Substitutions in a nanobody modelled against pertussis toxin subunit 5

The target was pertussis toxin subunit 5 from Bordetella: MQRQAGLPLKANPMHTIASILLSVLGIYSPADVAGLPTHLYKNFTVQELALKLKGKNQEFCLTAFMSGRSLVRACLSDAGHEHDTWFDTMLGFAISAYALKSRIALTVEDSPYPGTPGDLLELQICPLNGYCE

The starting nanobody, numbered sequentially like the target, was: EVQLVESGGGLVQPGGSLTLSCAASGFTFSSYLMAWYRQAPGKKRELVAGVFRSGNTFYMDSVKGRFTISRDNAKNSVYLQMNSLRAEDTAVYYCAALGLDADFTDYWGQGTLVTVSS

The predicted pose of the binder on its target:
């Protein structure tokens, strides 16, 4: 059984209907859904990376960790990027960071749905043998 | 129906040991990152330890060297061996199953109380 604590913003028309309903109830506004908080996580390492198809779209997800801090999960879909290289470039950065065990900085937008990974907005590989500042 | 059932909590003296167990059902256990969290009275819930789908483990600094997490995918179970317990380890301990992608929902157990006291 899948517990639904919130409504996903990503991927299908049901998200749009749910966002409208939540905004009418005063739980979410369209602006709040579109402008959900972002967080910068510095000096994490990628621990797991997965790529899969969801319908016709590719999605990769990563799990990043820093001892003494937290565990971060984030995903990126190629939806809306079918005509540019953004998805492939970000995937390449993620694969490189995973393979080299590099420290990274990542910017993640919170999901509107508790218990789901956030949206990966930005990924930086930290300096060799150094730290992101 | 998804279930995570913790057991093994109790009262123990400082320096003592306990093993927590979490039995899972109703989902594909091997596809989840399994973790233990804890919440002490008046504090936020915090990560304690986890074990990735690969079997690799990680620990918060406060428990590293004292706690050992393990998983048994054949038994759909995750364990937390807690040694050298201290008063600050007193908390309700929660088993969690954390999904990697957006199609997975996180699952939580009901918690088991660990009290470390003389």
């Amino acid at each position: 059984m899948q517990r639904q604590a919130g409504l996903p913003l990503k991927a299908n028309p049901m998200h749009t209907i749910a966002s409208i309903l939540l905004s009418v109830l005063g739980i979410y506004s369209p602006a709040d859904v579109a402008g959900l908080p972002t967080h910068l996580y510095k000096n994490f390492t990628v621990q797991e990376l997965a790529l899969k198809l969801k319908g016709k779209n590719q999605e990769f997800c990563l799990t990043a960790f820093m001892s003494g801090r937290s565990l971060v999960r984030a995903c990126l879909s190629d939806a809306g990027h079918e005509h540019d290289t953004w998805f492939d470039t970000m995937l390449g950065f993620a694969i490189s960071a995973y393979a080299l065990k590099s420290r990274i900085a990542l910017t993640v937008e919170d999901s509107p749905y508790p218990g789901t990974p956030g949206d990966l907005l930005e990924l930086q590989i930290c300096p060799l043998n150094g730290y992101c500042e | 129906e998804v279930q995570l059932v913790e057991s093994g909590g109790g009262l123990v003296q400082p320096g003592g040991s306990l093993t927590l167990s979490c039995a899972a059902s109703g989902f594909t256990f091997s596809s989840y990152l399994m973790a233990w969290y804890r919440q002490a009275p008046g504090k936020k819930r915090e990560l304690v330890a986890g074990v990735f789908r690969s079997g690799n483990t990680f620990y918060m600094d406060s428990v590293k060297g004292r706690f050992t997490i393990s998983r048994d995918n054949a038994k759909n179970s995750v364990y937390l061996q807690m040694n050298s317990l201290r008063a600050e380890d007193t908390a309700v301990y929660y088993c969690a199953a954390l999904g990697l992608d957006a199609d997975f929902t996180d699952y939580w157990g009901q918690g088991t109380l660990v009290t470390v006291s003389s």

All structures were computed, and each effect was judged by comparing modelled interfaces rather than by measurement.

The first mutant carried Asp106→His in the nanobody's CDR3, and its predicted binding was reduced relative to the starting design, which remained the baseline. Asp106 had formed a salt bridge with target Arg73 and rested against target Gly115. With histidine the nanobody could not be placed reliably, probably because a largely neutral ring could not replace the negative charge.

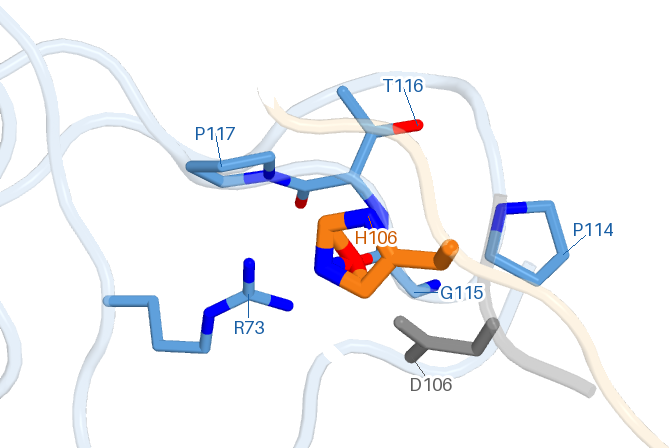
Asp106→His is shown near target Arg73 and Gly115, with the old side chain gray, the new one orange and target residues blue. These views use one predicted model apiece and draw its polar contacts as dashes; a bond that most other predictions lack is treated as absent in the text.

Phe52→Tyr, in CDR2, was predicted to impair binding. The phenylalanine had lain against target Gln47, Glu48, Thr63 and Leu71, whereas the mutant's position on the target was uncertain. Tyrosine adds only a hydroxyl, so the site may have lacked room or a hydrogen-bonding partner for it.

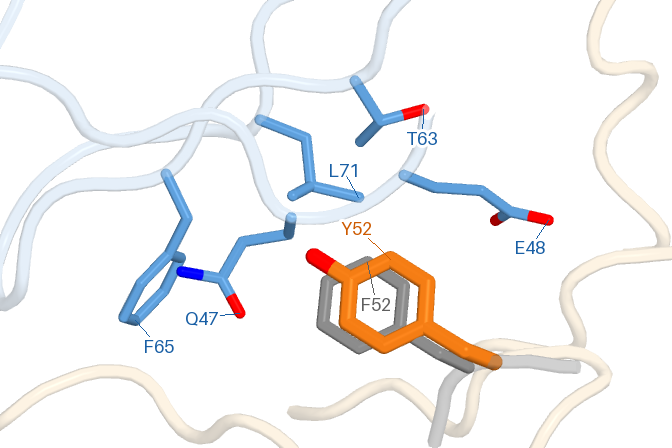
Phe52→Tyr is shown among target Gln47, Glu48, Thr63, Phe65 and Leu71.

The neighboring CDR2 substitution, Arg53→Ile, was expected to give a weaker binder. It removed a salt bridge to target Glu48, which a hydrocarbon side chain cannot form. That loss was a plausible cause, although the modelled complex was too uncertain to show where isoleucine lay.

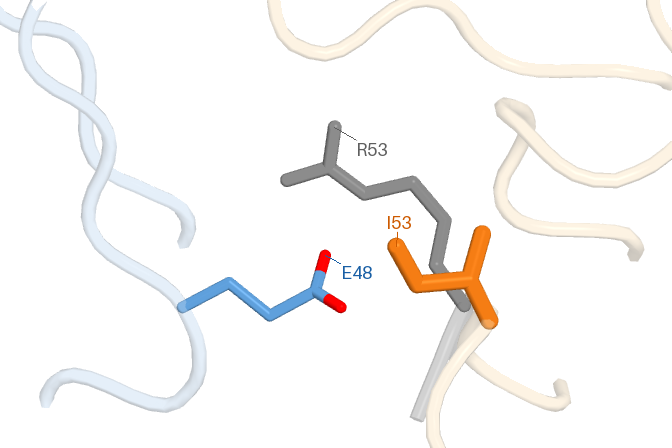
Arg53→Ile is shown beside target Glu48, with the mutant superimposed on the baseline's pose.

Predicted binding was improved by Thr105→Ser in CDR3, and this mutant became the baseline. Threonine had only grazed target Gly115, and serine made no persistent contact with the target. The contacts did not explain the benefit of removing a methyl group.

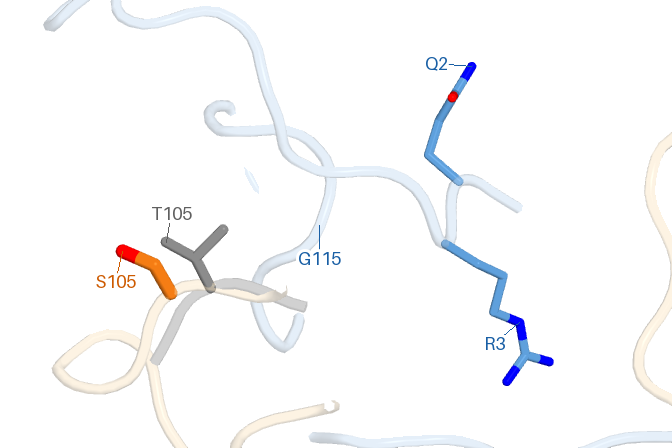
Thr105→Ser is shown with target Gln2, Arg3 and Gly115.

With Asp101→Leu in CDR3, predicted binding was reduced. Aspartate had packed against target Lys52 and Cys61 and formed a salt bridge with the lysine, while sitting near the like charge of target Glu59. Leucine kept the packing but neither charge interaction, suggesting that in this baseline the attraction had outweighed the repulsion.

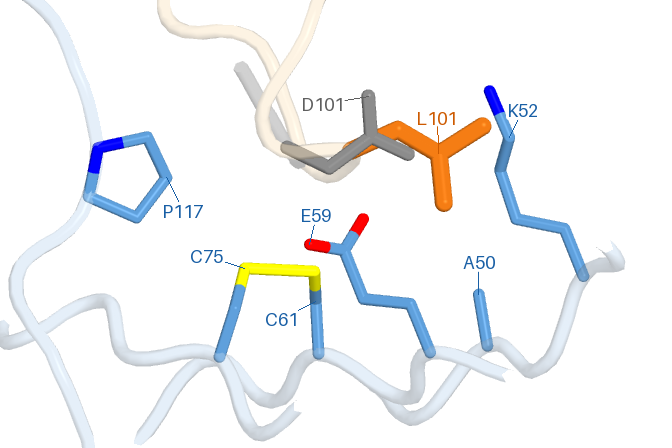
Asp101→Leu is shown near target Lys52, Glu59 and Cys61.

Gly99→Asp, also in CDR3, was predicted to impair binding severely. The glycine backbone had been hydrogen-bonded to target Arg73, and the mutant found no well-defined binding position. Although an acid near an arginine might seem attractive, adding a side chain may have crowded the site or disturbed the backbone shape needed for that bond.

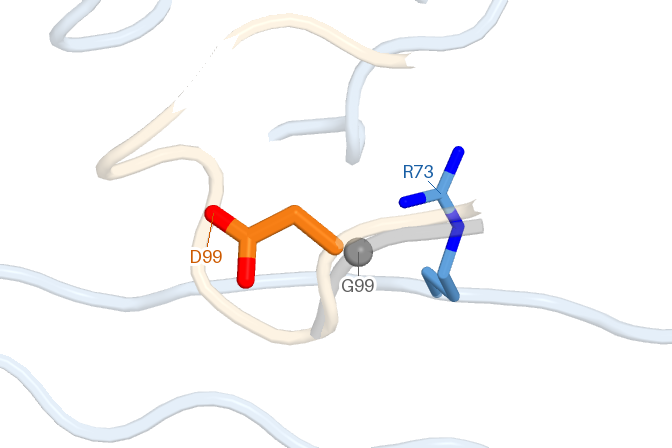
Gly99→Asp is shown beside target Arg73.

The CDR3 mutant Asp101→Ser was expected to be a weaker binder. The salt bridge to target Lys52 disappeared, and serine merely brushed target Lys52, Glu59, Cys61 and Pro117. This small polar side chain apparently replaced neither the charge nor the packing of aspartate.

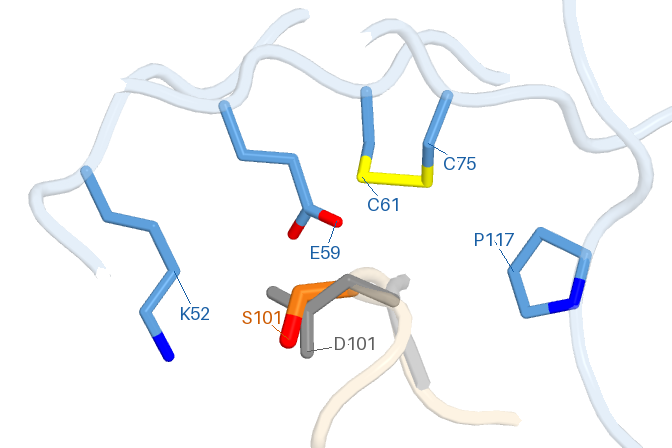
Asp101→Ser is shown with target Lys52, Glu59, Cys61 and Pro117.

For Asp101→Ile/Asp106→Ser, both in CDR3, predicted binding was greatly reduced. The pair removed the acids that had bridged to target Lys52 and Arg73, respectively, and no dependable complex emerged. This agreed with the single substitutions at both positions, but the loss could not be divided between them.

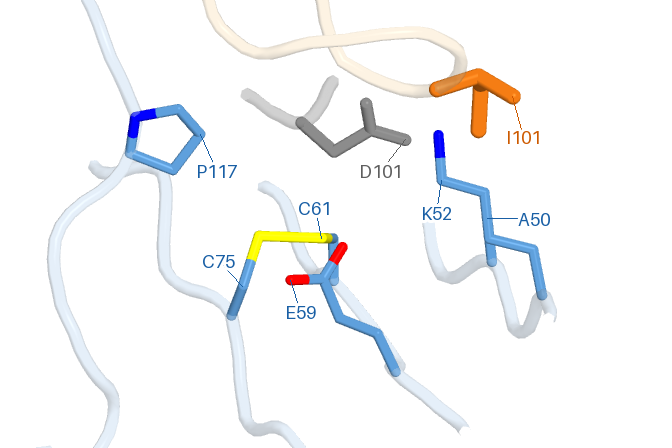
Asp101→Ile is shown near target Lys52, Glu59 and Cys61, with the mutant superimposed on the baseline's pose.

Leu100→Val in CDR3 was expected to produce a much weaker binder. Leucine had nestled against target Ala50 and Cys61, while the valine mutant's placement was unreliable. Valine is also hydrophobic, but it is shorter and branches nearer the backbone, so it may have failed to reach this patch.

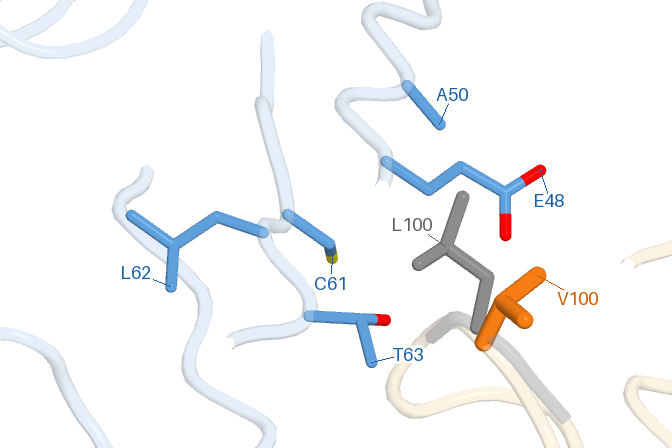
Leu100→Val is shown among target Glu48, Ala50, Cys61 and Thr63.

In CDR2, Ser54→Trp sharply reduced predicted binding. Serine had made only glancing contact with target Glu48, and no trustworthy contacts could be assigned to tryptophan. The bulky indole may not have fitted, since a lightly engaged position does not necessarily have space around it.

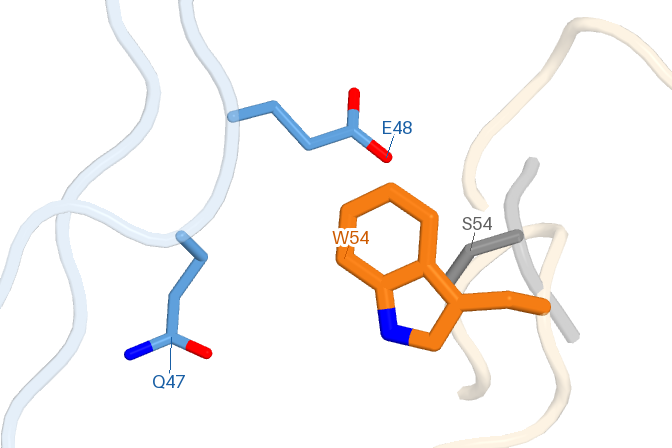
Ser54→Trp is shown beside target Gln47 and Glu48.

Phe58→Asn/Asp101→Thr, spanning CDR2 and CDR3, was predicted to impair binding greatly. Phe58 had packed against target Phe65 and Leu71, and Asp101 had paired with target Lys52. The mutant had no clear binding orientation. A polar amide would be expected to suit that hydrophobic patch poorly, but neither substitution was tested alone.

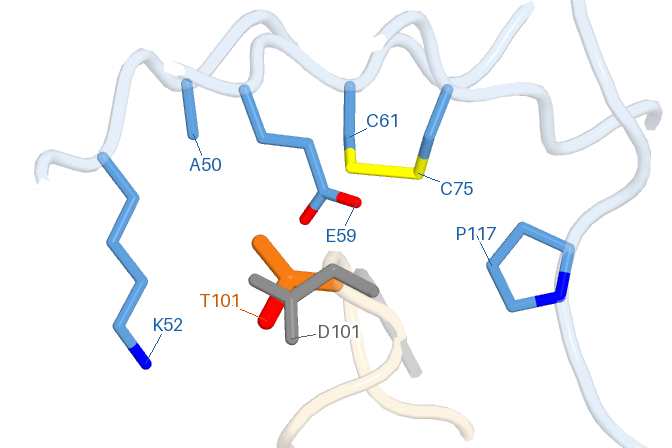
Asp101→Thr is shown near target Lys52, Glu59 and Cys61.

Predicted binding was also much reduced by Arg53→Ser/Leu100→Phe, in CDR2 and CDR3. The first substitution removed the charge that paired with target Glu48, and the second put a larger, rigid ring where leucine had met target Ala50 and Cys61. Either or both could have accounted for the poorly defined complex.

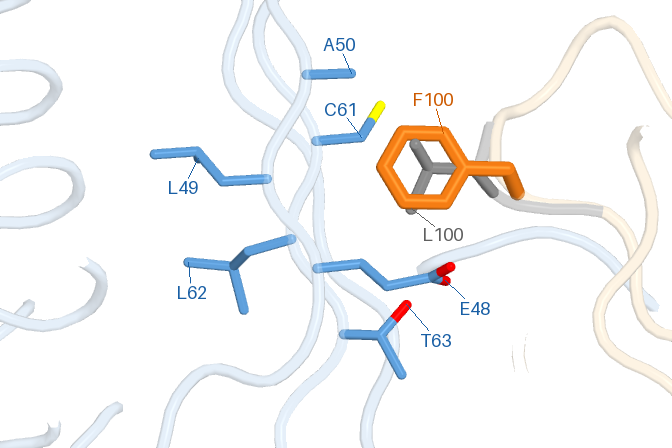
Leu100→Phe is shown among target Glu48, Ala50, Cys61 and Thr63.

The mutant Phe58→Trp/Leu100→Thr, altered in the same two loops, was expected to be a far weaker binder. It enlarged the ring that had faced target Phe65 and Leu71 and offered a shorter, more polar side chain to target Ala50 and Cys61. Its new contacts could not be established. Every replacement of Leu100 had thus accompanied a large loss, though only valine isolated that position.

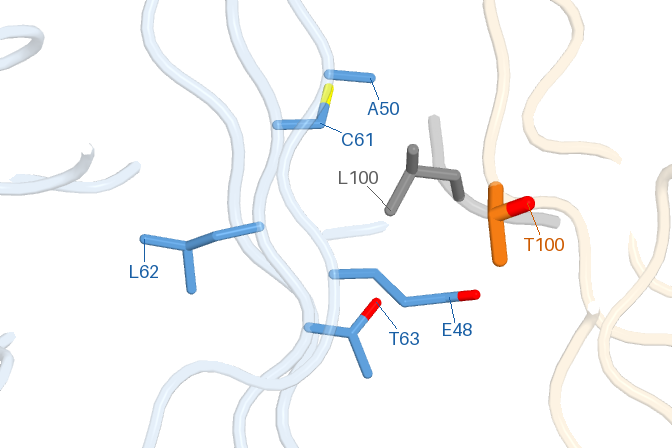
Leu100→Thr is shown near target Glu48, Ala50 and Cys61, with the mutant superimposed on the baseline's pose.

Leu98→Val in CDR3 greatly reduced predicted binding. Leucine had only skimmed target Leu71 and Arg73, yet the mutant could not be positioned with any certainty. Such light contacts did not explain the size of the effect; leucine may instead have supported the shape of the loop.

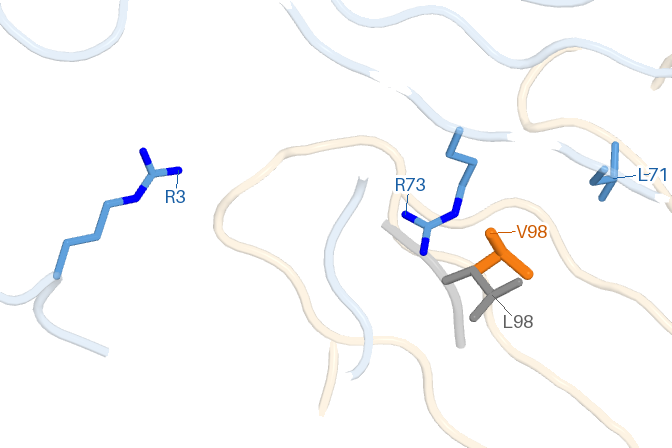
Leu98→Val is shown with target Arg3, Leu71 and Arg73.

Asp106→Tyr in CDR3 was predicted to impair binding severely. A large neutral ring replaced the acid that had paired with target Arg73 beside target Gly115, leaving the binding mode unresolved. Together with the histidine result, this pointed to a preference for a compact, negatively charged side chain.

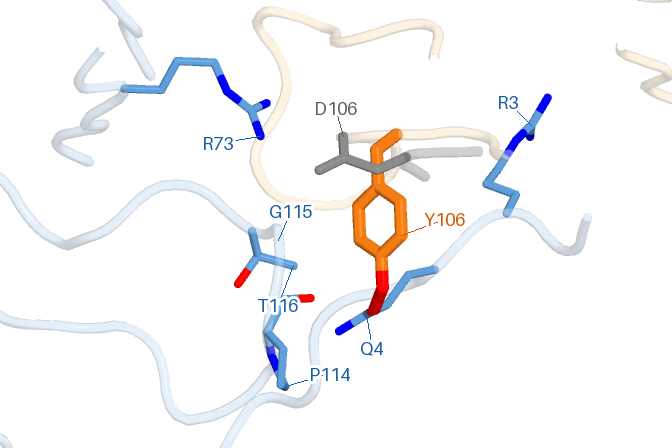
Asp106→Tyr is shown near target Arg73, Pro114 and Gly115.

With Ala102→Arg in CDR3, predicted binding was improved, and the mutant became the baseline, retaining Ser105. Alanine had scarcely reached target Thr116 and Pro117. Arginine formed salt bridges with target Glu59 and Asp119, packed against target Cys75 and Pro117, and hydrogen-bonded to the target backbone at Pro117 and Gly118. Its length and positively charged tip probably let it engage an acidic patch beyond the reach of a methyl group.

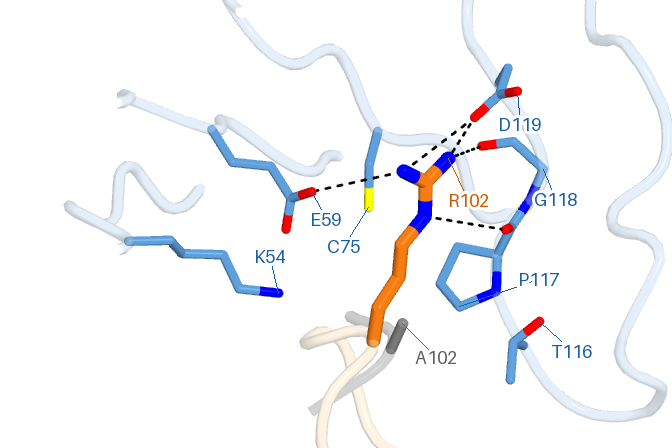
Ala102→Arg is shown among target Glu59, Cys75, Pro117, Gly118 and Asp119.

Phe58→Ile/Asp101→Thr, in CDR2 and CDR3, was expected to give a stronger binder, and both substitutions entered the baseline. Ile58 kept the contact with target Phe65 but lost that with target Leu71. Thr101 gave up the salt bridge to target Lys52 while still packing against it, and added contact with target Cys61. Elsewhere, nanobody Leu98 settled against target Arg73, nanobody Leu33 and Phe52 lost their packing with target Leu71, and nanobody Arg53 lost a backbone hydrogen bond to target Glu48.

Neither substitution could be credited alone. Thr101 had earlier appeared in a mutant with much reduced predicted binding, alongside Asn58 and without Arg102, so the difference may have come from keeping position 58 hydrophobic, from the neighboring arginine, or from both.

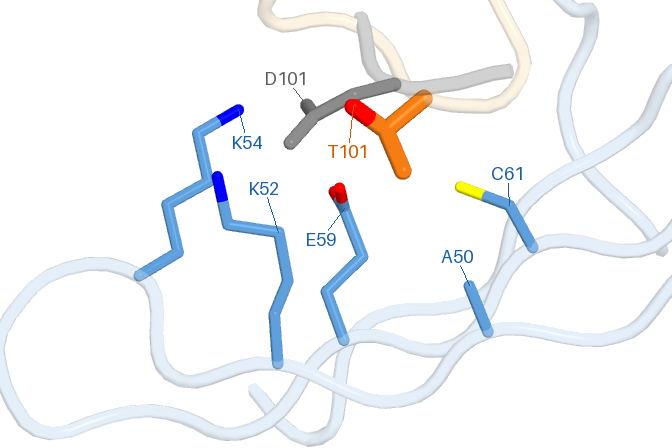
Asp101→Thr is shown with target Ala50, Lys52, Lys54, Glu59 and Cys61.

Tyr59→Gly/Arg102→Ser, in CDR2 and CDR3, greatly reduced predicted binding. Ser102 hydrogen-bonded to target Lys54 and Glu59 but lacked arginine's salt bridges, its packing and its bond to the target backbone. Position 59 stayed in faint contact with target Phe65 and Ser67, while the adjacent framework residue Met60 lost its packing against target Phe65, Ser67 and Arg69. Removing the arginine probably mattered, but a flexible glycine may also have loosened the segment carrying Met60.

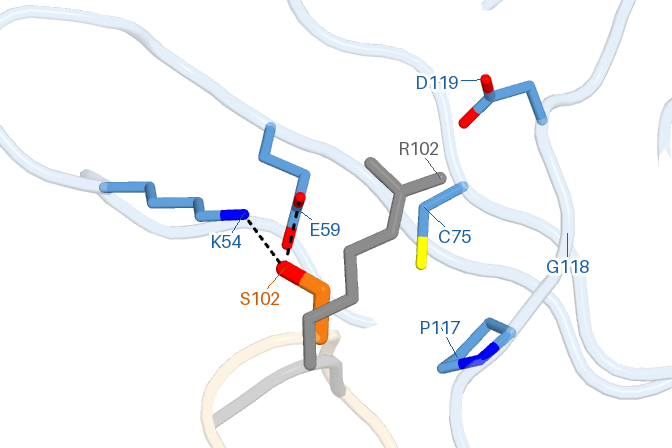
Arg102→Ser is shown near target Lys54, Glu59, Pro117 and Asp119.

The best design overall carried Phe58→Ile/Asp101→Thr/Ala102→Arg/Thr105→Ser. Its interface was modelled with confidence, and it was expected to be a much stronger binder than the starting nanobody.

Its sequence was: EVQLVESGGGLVQPGGSLTLSCAASGFTFSSYLMAWYRQAPGKKRELVAGVFRSGNTIYMDSVKGRFTISRDNAKNSVYLQMNSLRAEDTAVYYCAALGLTRDFSDYWGQGTLVTVSS

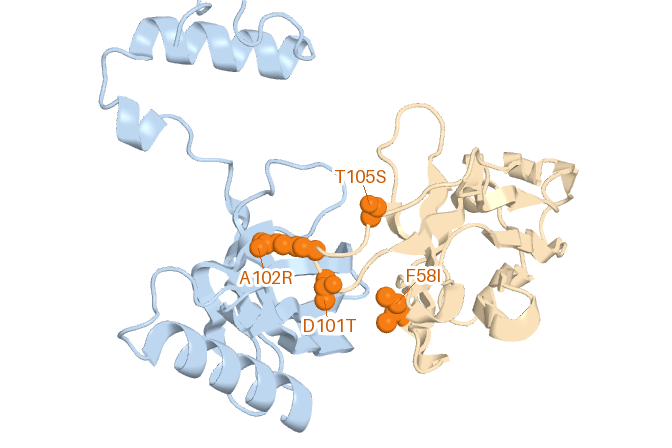
The whole final complex is shown with the target pale blue, the nanobody pale orange and the side chains that differ from the start as orange spheres.

Against this target, the predictions favored a CDR3 that matched the charges opposite it: a long, basic Arg102 for target Glu59 and Asp119, a compact, acidic Asp106 for target Arg73, and Asp103, which was never varied, for target Lys52. They also favored keeping Leu98 and Gly99 against target Arg73, leucine at nanobody position 100 and serine at 105. Position 101 did better with aspartate than with leucine or serine, but accepted threonine in the company of Ile58 and Arg102.

Outside CDR3, the predictions favored Phe52 against target Gln47, Glu48 and Thr63, a positive Arg53 for target Glu48, and a hydrophobic residue such as Ile58 against target Phe65. The nanobody's unvaried framework residues Leu47, Met60 and Asp61 completed the interface around target Phe65 and Ser67. The predictions disfavored added bulk at nanobody positions 52, 54 and 99, shortening Leu98 or Leu100 to valine, and mutants that removed the charge at 53, 102 or 106.